Designing a minibinder against CutA

The surface covered by this binder consisted of two helical stretches and the loops beside them on the divalent-cation tolerance protein CutA from Thiotrichaceae. It offered a patch of aliphatic and aromatic side chains, bordered by polar and charged ones. All structures and binding effects described here came from computation, and none was measured in an experiment.

The target sequence was: MNDTLLVVTTVPEQQIARNLAKAVLAENLAAYISIIPHAASIYKWQQDICETDEYLLLIKTQQSCYSRLQTFIRANRRYKRPNVIALPTTQGLPAYLGWIKESTQA

The starting binder, 88 residues long, was: SREEFERVARGLRRLMREVYEENRDELSEPGAEYLYEVLASVARDIIREMEEKGEPFDEIKVMETVFENVDHELAKLAARRYLEKLNQ

Backbone model:
């Protein structure tokens, strides 16, 4: 059993994605972030099907960091839809899980 | 306009730097840069929307809206200080 989280979110611009990633790493709120360009986000909003292109962030962190991490992710309220979720991990290489925990210590 | 945005952005950068310097034990320099980028991004969008609606530039209205649309407490503080200076 481990406290490692995979946090998934999207942002609209590449520079926002990179700046967010560097900021949360510097704050020790994440150990590792993958940024995936050209994510097509398709969803229903008030009976309309909406489609937009975004940058997908896969953020490896731990449970104790989530609340502060969310604060950075959600800092811009003009993005109308919360699109951050955290997924618990059930297994992982022990050394890698350890590294994530060590990298997110204050 | 671009000139109006650039002026607001310079003010936001200066105030966010002041907030960062006062809170270095809670916020890193890359964190402060990101929060500045959020403030500037919100300001840019609001100025653009006012232009699209044909509304005149209103710096107080811009900064009130920035304050309402940023959730990080230290970024809100920078926006509030900007607003306070405008009302002096």
């Amino acid at each position: 059993m481990n406290d490692t989280l995979l946090v998934v979110t999207t942002v609209p611009e590449q520079q926002i994605a990179r700046n967010l990633a560097k900021a949360v790493l510097a704050e020790n709120l994440a150990a590792y972030i993958s940024i995936i360009p050209h994510a097509a986000s398709i969803y229903k909003w008030q009976q309309d099907i909406c489609e937009t292109d975004e940058y997908l962030l896969l953020i490896k962190t731990q449970q104790s960091c989530y609340s502060r991490l969310q604060t950075f992710i959600r800092a811009n309220r003009r993005y109308k839809r919360p699109n951050v979720i955290a997924l618990p991990t059930t297994q992982g290489l022990p050394a890698y899980l350890g590294w994530i925990k060590e990298s997110t210590q204050a | 306009s671009r000139e109006e945005f650039e002026r607001v952005a310079r003010g936001l950068r200066r105030l966010m730097r002041e907030v960062y310097e006062e809170n270095r034990d809670e916020l890193s320099e890359p964190g402060a840069e990101y929060l500045y980028e959020v403030l500037a991004s919100v300001a840019r969008d609001i100025i653009r929307e006012m232009e699209e609606k044909g509304e005149p530039f209103d710096e107080i209205k811009v900064m009130e809206t920035v304050f309402e649309n940023v959730d990080h407490e230290l970024a809100k503080l920078a926006a509030r200080r900007y607003l306070e200076k405008l009302n002096q």

At the start, the binder's second helix lay across the patch, and the end of its third helix and the following loop paired with the backbone of target A75 and R77. Each mutant was made from the best design so far, called the template, and compared with it.

When Y34W and D71W were introduced, the predicted complex was far weaker. Binder Y34, in the second helix, had rested against target N19, L20, A23 and F72 and hydrogen-bonded to the F72 backbone. Binder D71, in a loop, had held the backbone of target A75 and formed a salt bridge with R77. The mutant could not be placed reliably, and the harm could not be divided between the edits.

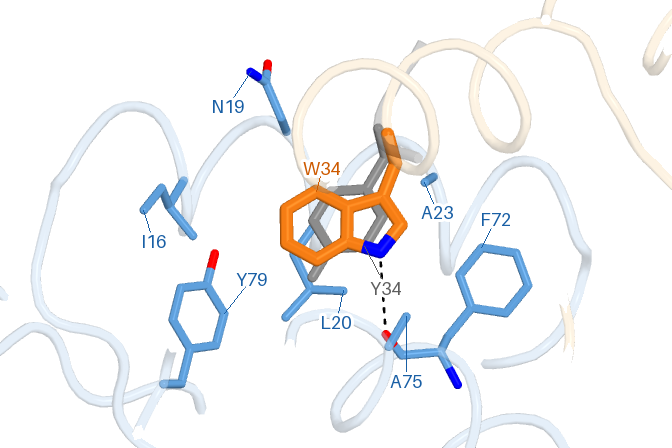
Y34W near target N19, L20, A23 and F72, with the old side chain gray, the new one orange and the target's residues blue. Here and below, any dashes link polar atoms that lie close in one sampled model; only those that persist from model to model count as bonds in the text.

S28P with Y34W likely made the binder far looser than the template. Again no trustworthy arrangement emerged. Proline could not have kept the side-chain hydrogen bond from binder loop residue S28 to target E27. The tryptophan shared by both mutants may have been too bulky for the tyrosine's site, although it was never tested alone.

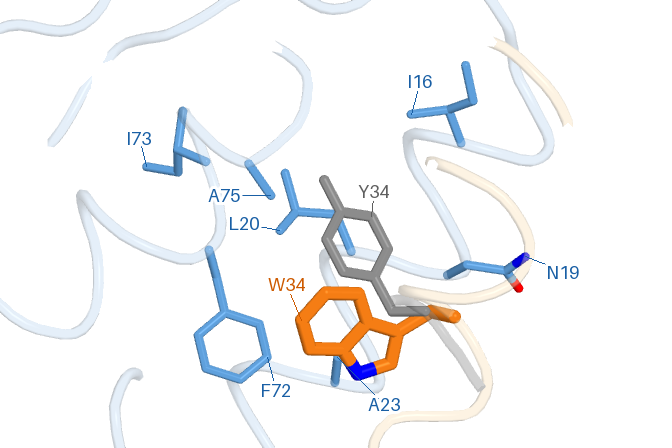
Y34W, with the mutant laid onto the template's pose, near target N19, L20, A23 and F72.

The grip of the G31V mutant on the target was predicted to tighten. Glycine, early in the second helix, had hardly reached target A23, E27 and F72, whereas valine nestled against all three, probably filling a gap. Elsewhere, binder R44 gained a salt bridge to target E13 and binder I46 met target R78, while binder H72 lost its contacts. This mutant became the template.

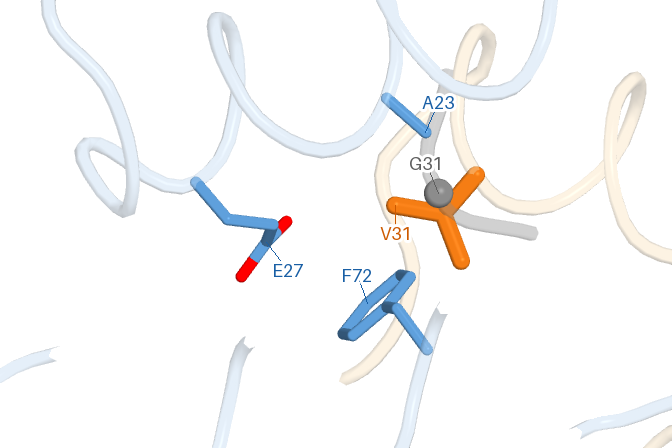
G31V beside target A23, E27 and F72.

With L12F and P30A introduced, the modelled complex was weaker. Binder position 12, in the first helix, had no lasting contact with the target in either form. P30, in the second helix, had leaned on target K22 and A26, and alanine kept only K22. That loss was a plausible cause, though phenylalanine might also have disturbed the binder's fold.

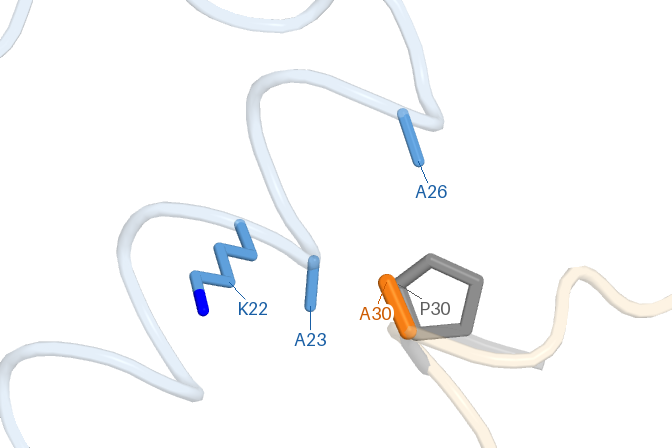
P30A beside target K22, A23 and A26.

N69D likely left the binder neither tighter nor looser. In the third helix, aspartate preserved the backbone hydrogen bond to target R77 and the contact with R78, and added a salt bridge to R78. Exposed ion pairs often gain little over their interactions with water, which may explain the result. The edit was set aside.

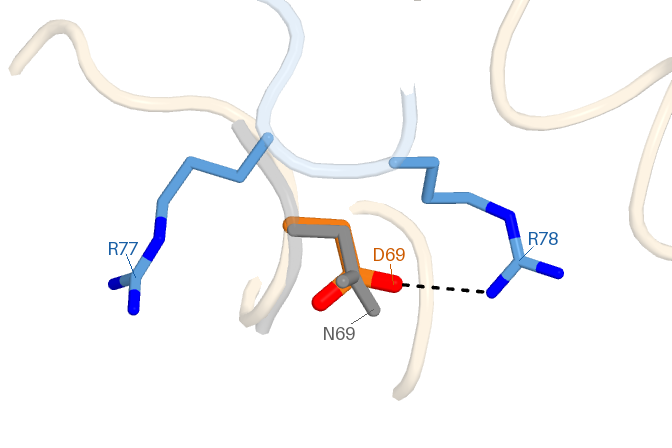
N69D beside target R77 and R78.

The computed grip of the L74F mutant neither tightened nor loosened. Neither leucine nor phenylalanine at this position in the binder's fourth helix engaged the target consistently, and the template stayed as it was.

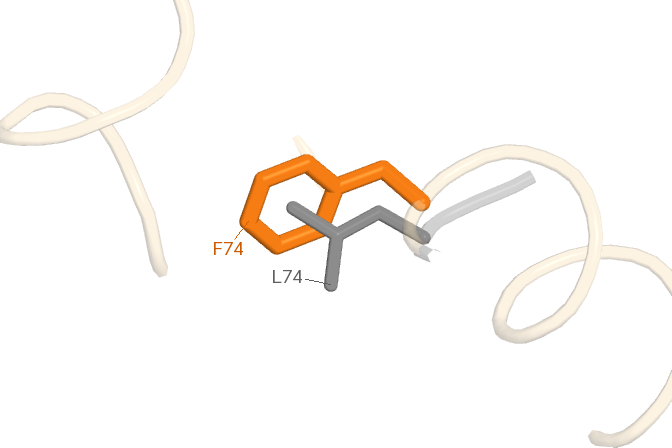
L74F, with no target residue close enough to be drawn.

When V31L was introduced, the predicted complex was weaker. Leucine touched the same target residues as valine, A23, E27 and F72, so the contacts alone gave no explanation. Since valine also beat glycine, the site seemed to suit a compact branched side chain, and V31 was retained.

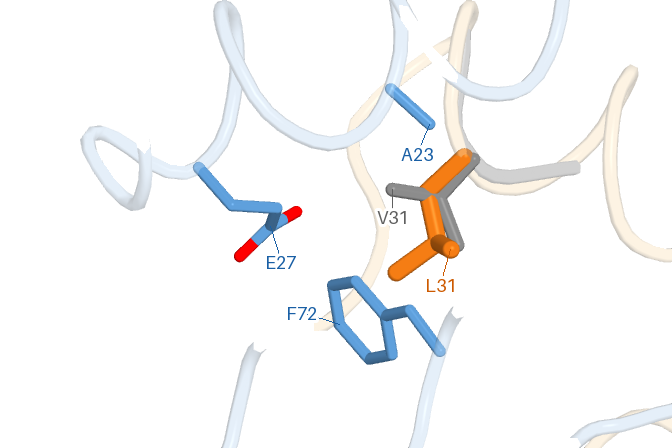
V31L beside target A23, E27 and F72.

S28D with D45P likely made a far looser binder. Aspartate at binder position 28 replaced a hydrogen bond to target E27 with a close approach of two negative charges. Binder D45 had only grazed target R78, but a proline within the second helix could have distorted it. Either edit might have done the damage, and new contacts with target N76 did not compensate.

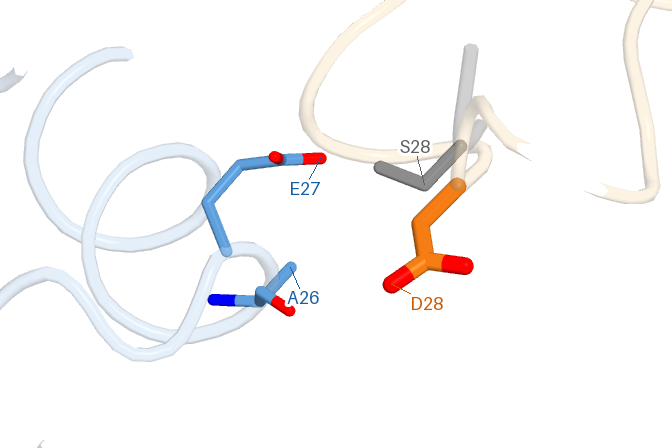
S28D beside target A26 and E27.

The grip of the mutant carrying P30I and S41H loosened greatly in the prediction. Isoleucine added target A23 to the proline's contacts with K22 and A26. Farther along the second helix, histidine pressed on target E13 and I16, which serine had only brushed, while binder D71 stopped packing against target A75. The larger side chains may have prevented the helix from seating well: extra contact did not ensure a better fit.

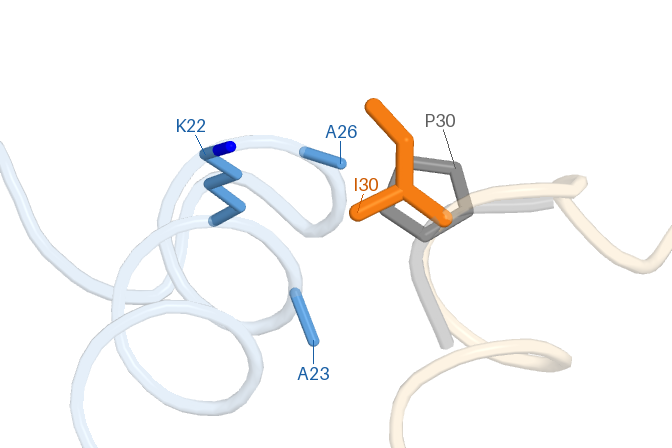
P30I beside target K22, A23 and A26.

When E37V and N69D were introduced together, the modelled complex was tighter. Binder E37, in the second helix, had touched target Q15, and valine reached I16 as well, giving that nonpolar side chain a nonpolar partner. Binder D69 again paired with target R78, and binder S41 gained a hydrogen bond to target E13. Because N69D alone had made no difference on the same template, the gain appeared to require E37V, by itself or in concert with the aspartate. Both edits entered the template.

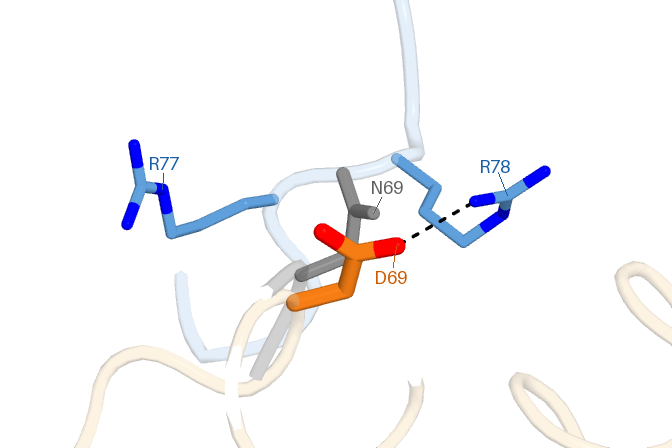
N69D, made together with E37V, beside target R77 and R78.

P30D with Y34F likely made the binder looser than this new template. Aspartate still touched target K22 and A26. Phenylalanine kept the tyrosine's packing partners and added target A75, but without a hydroxyl it lost the hydrogen bond to the backbone of target F72. This suggested that the bond mattered, although removing the proline could also have contributed.

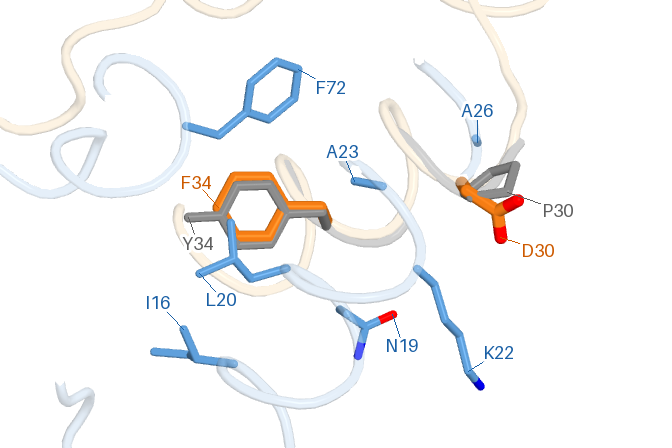
Y34F and P30D among target N19, L20, K22, A23, A26 and F72.

For the mutant with E33Y and V37H, the predicted grip loosened. Binder position 33, in the second helix, only skimmed target N19 with either side chain. Histidine at 37 kept target Q15 but gave up I16. Its polar ring may have suited this spot less well than valine, but the two edits were not separated.

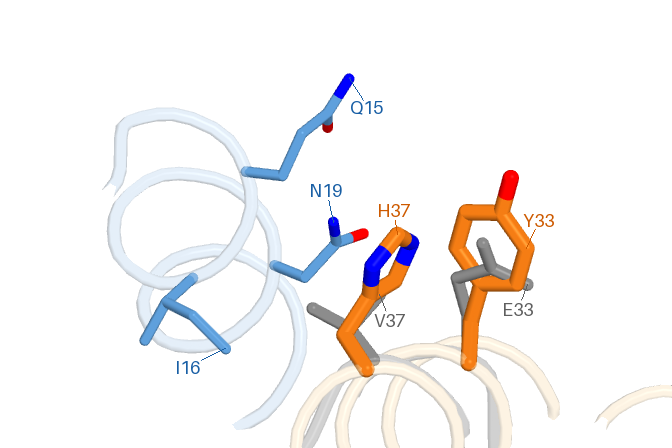
V37H and E33Y near target Q15, I16 and N19.

Once V42M and I60K were introduced, the computed complex was tighter. Binder V42, in the second helix, had lain against target R78, and the longer, flexible methionine extended to N76 too. Binder V38 and D71 regained their packing against target A75, although binder D45 came near the like charge of target E13. Position 60, in the third helix, made no regular target contact before or after. Methionine offered the more direct explanation but was not tested alone, and both edits were carried forward.

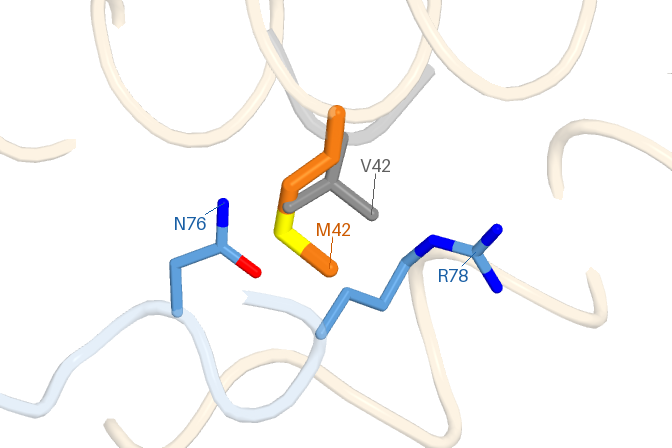
V42M beside target N76 and R78.

R44K likely made the binder neither tighter nor looser. Lysine at this second-helix position preserved the positive charge and the salt bridge to target E13, as expected of a conservative exchange. The template kept its arginine.

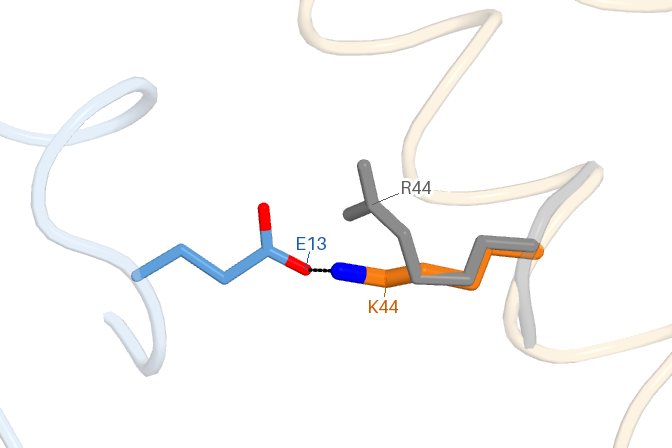
R44K beside target E13.

The modelled grip of the D69E mutant was about the same as the template's. Glutamate maintained the backbone hydrogen bond to target R77, along with the packing and salt bridge at R78. The flexible arginine apparently accommodated the extra methylene, and D69 remained.

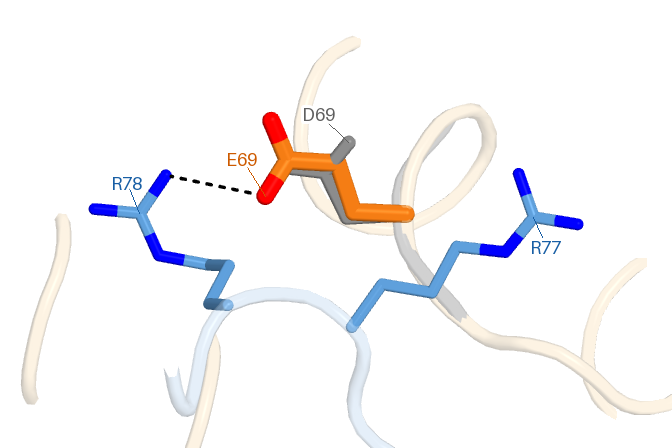
D69E beside target R77 and R78.

When V37W and I46M were introduced, the predicted complex was essentially no different. Tryptophan kept target Q15 and traded I16 for N19, while binder S41 took up contact with I16. Methionine, later in the second helix, rested on target R78 as isoleucine had. Position 37 thus seemed able to hold a large side chain, so bulk alone was an unlikely explanation for the earlier histidine result. Neither edit was kept.

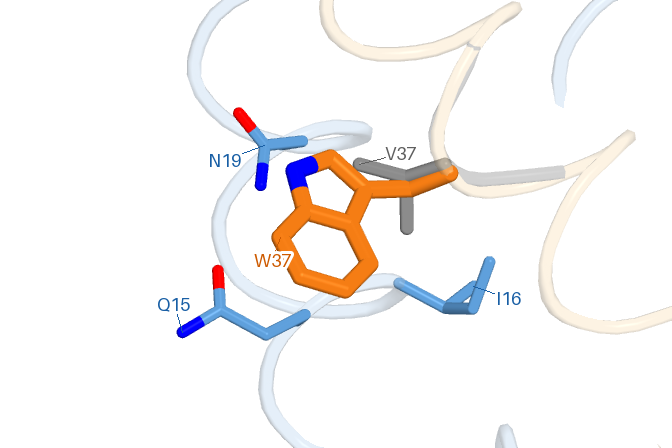
V37W beside target Q15, I16 and N19.

R44N with I46D likely left binding about where it was. Asparagine gave up the salt bridge to target E13. Aspartate formed one with target R78, but binder E49 lost its own to that residue. Gains and losses may have cancelled, or these ion pairs may each have been worth little. The template was unchanged.

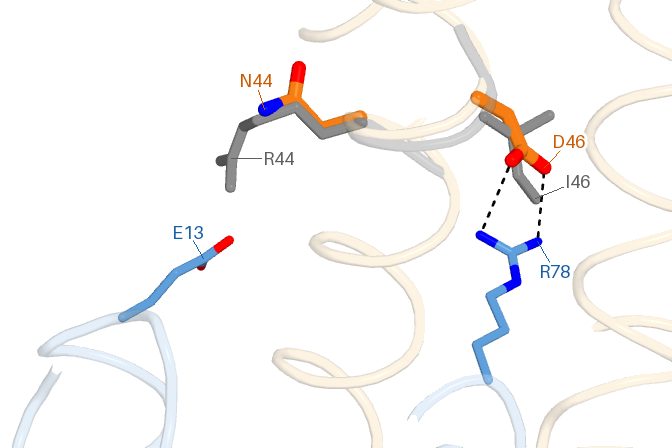
I46D and R44N near target E13 and R78.

The grip of the mutant bearing R44L and I46Y was predicted to loosen. Leucine lost the salt bridge to target E13, while tyrosine stayed against target R78. The preceding mutant had lost the same bridge without net harm, so the contacts did not settle the cause. An exposed leucine or a crowded tyrosine was a possibility.

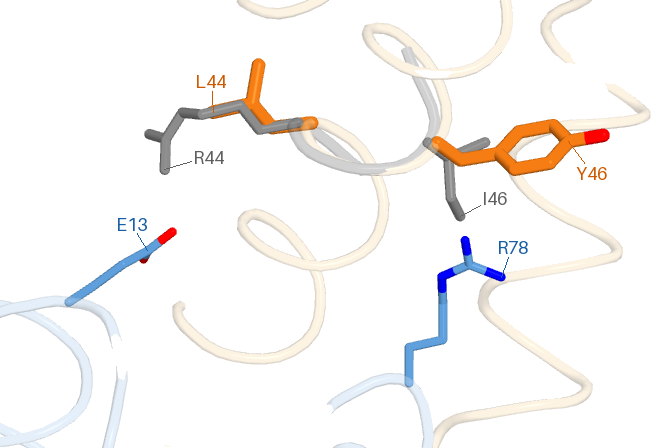
I46Y and R44L near target E13 and R78.

With E33K introduced, the computed complex was about as tight as before. Lysine settled against target N19, which glutamate had scarcely reached. Reversing the charge next to this neutral side chain apparently mattered little, and the edit was not adopted.

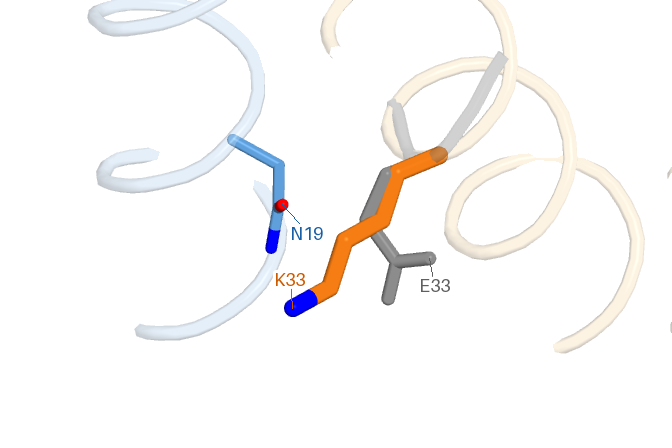
E33K beside target N19.

The best design overall carried G31V, E37V, V42M, I60K and N69D. It was predicted to bind far better than the starting design, and its interface was modelled with confidence.

Its sequence was: SREEFERVARGLRRLMREVYEENRDELSEPVAEYLYVVLASMARDIIREMEEKGEPFDEKKVMETVFEDVDHELAKLAARRYLEKLNQ

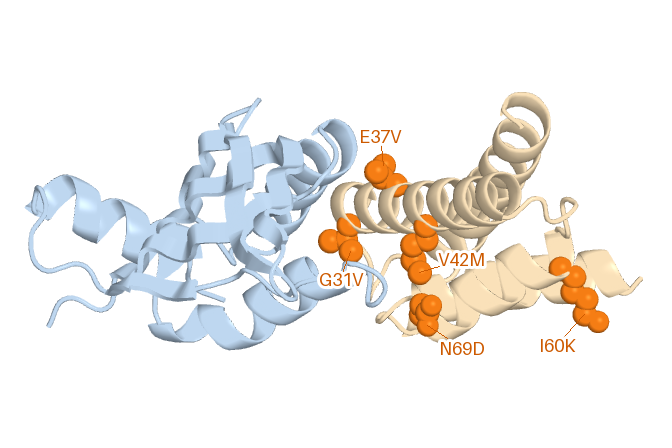
The whole final complex, with the target pale blue, the binder pale orange and the side chains that differ from the start shown as orange spheres.

For this surface of CutA, the predictions favored a second helix with closely fitted, largely nonpolar side chains. The clearest case was a compact valine at binder position 31 against target A23 and F72. Next to it, tyrosine at 34 supplied both a ring and a hydrogen bond to the target backbone. On the evidence of paired edits, valine suited position 37 over target Q15 and I16, and methionine suited 42 over target N76 and R78, with binder V38 covering target A75 between them.

Around this core, the favored design kept binder S28 and P30 at one end, and at the other the backbone hydrogen bonds from binder D69 and D71 to target R77 and A75. Acidic side chains complemented target R77 and R78, but an added salt bridge alone brought no predicted gain, and position 69 accepted asparagine, aspartate or glutamate. The predictions argued against leucine at 31 and, less certainly because the edits came in pairs, against replacing P30, Y34 or D71, placing an acid beside target E27, putting histidine at binder position 37 or 41, or introducing proline well inside the second helix.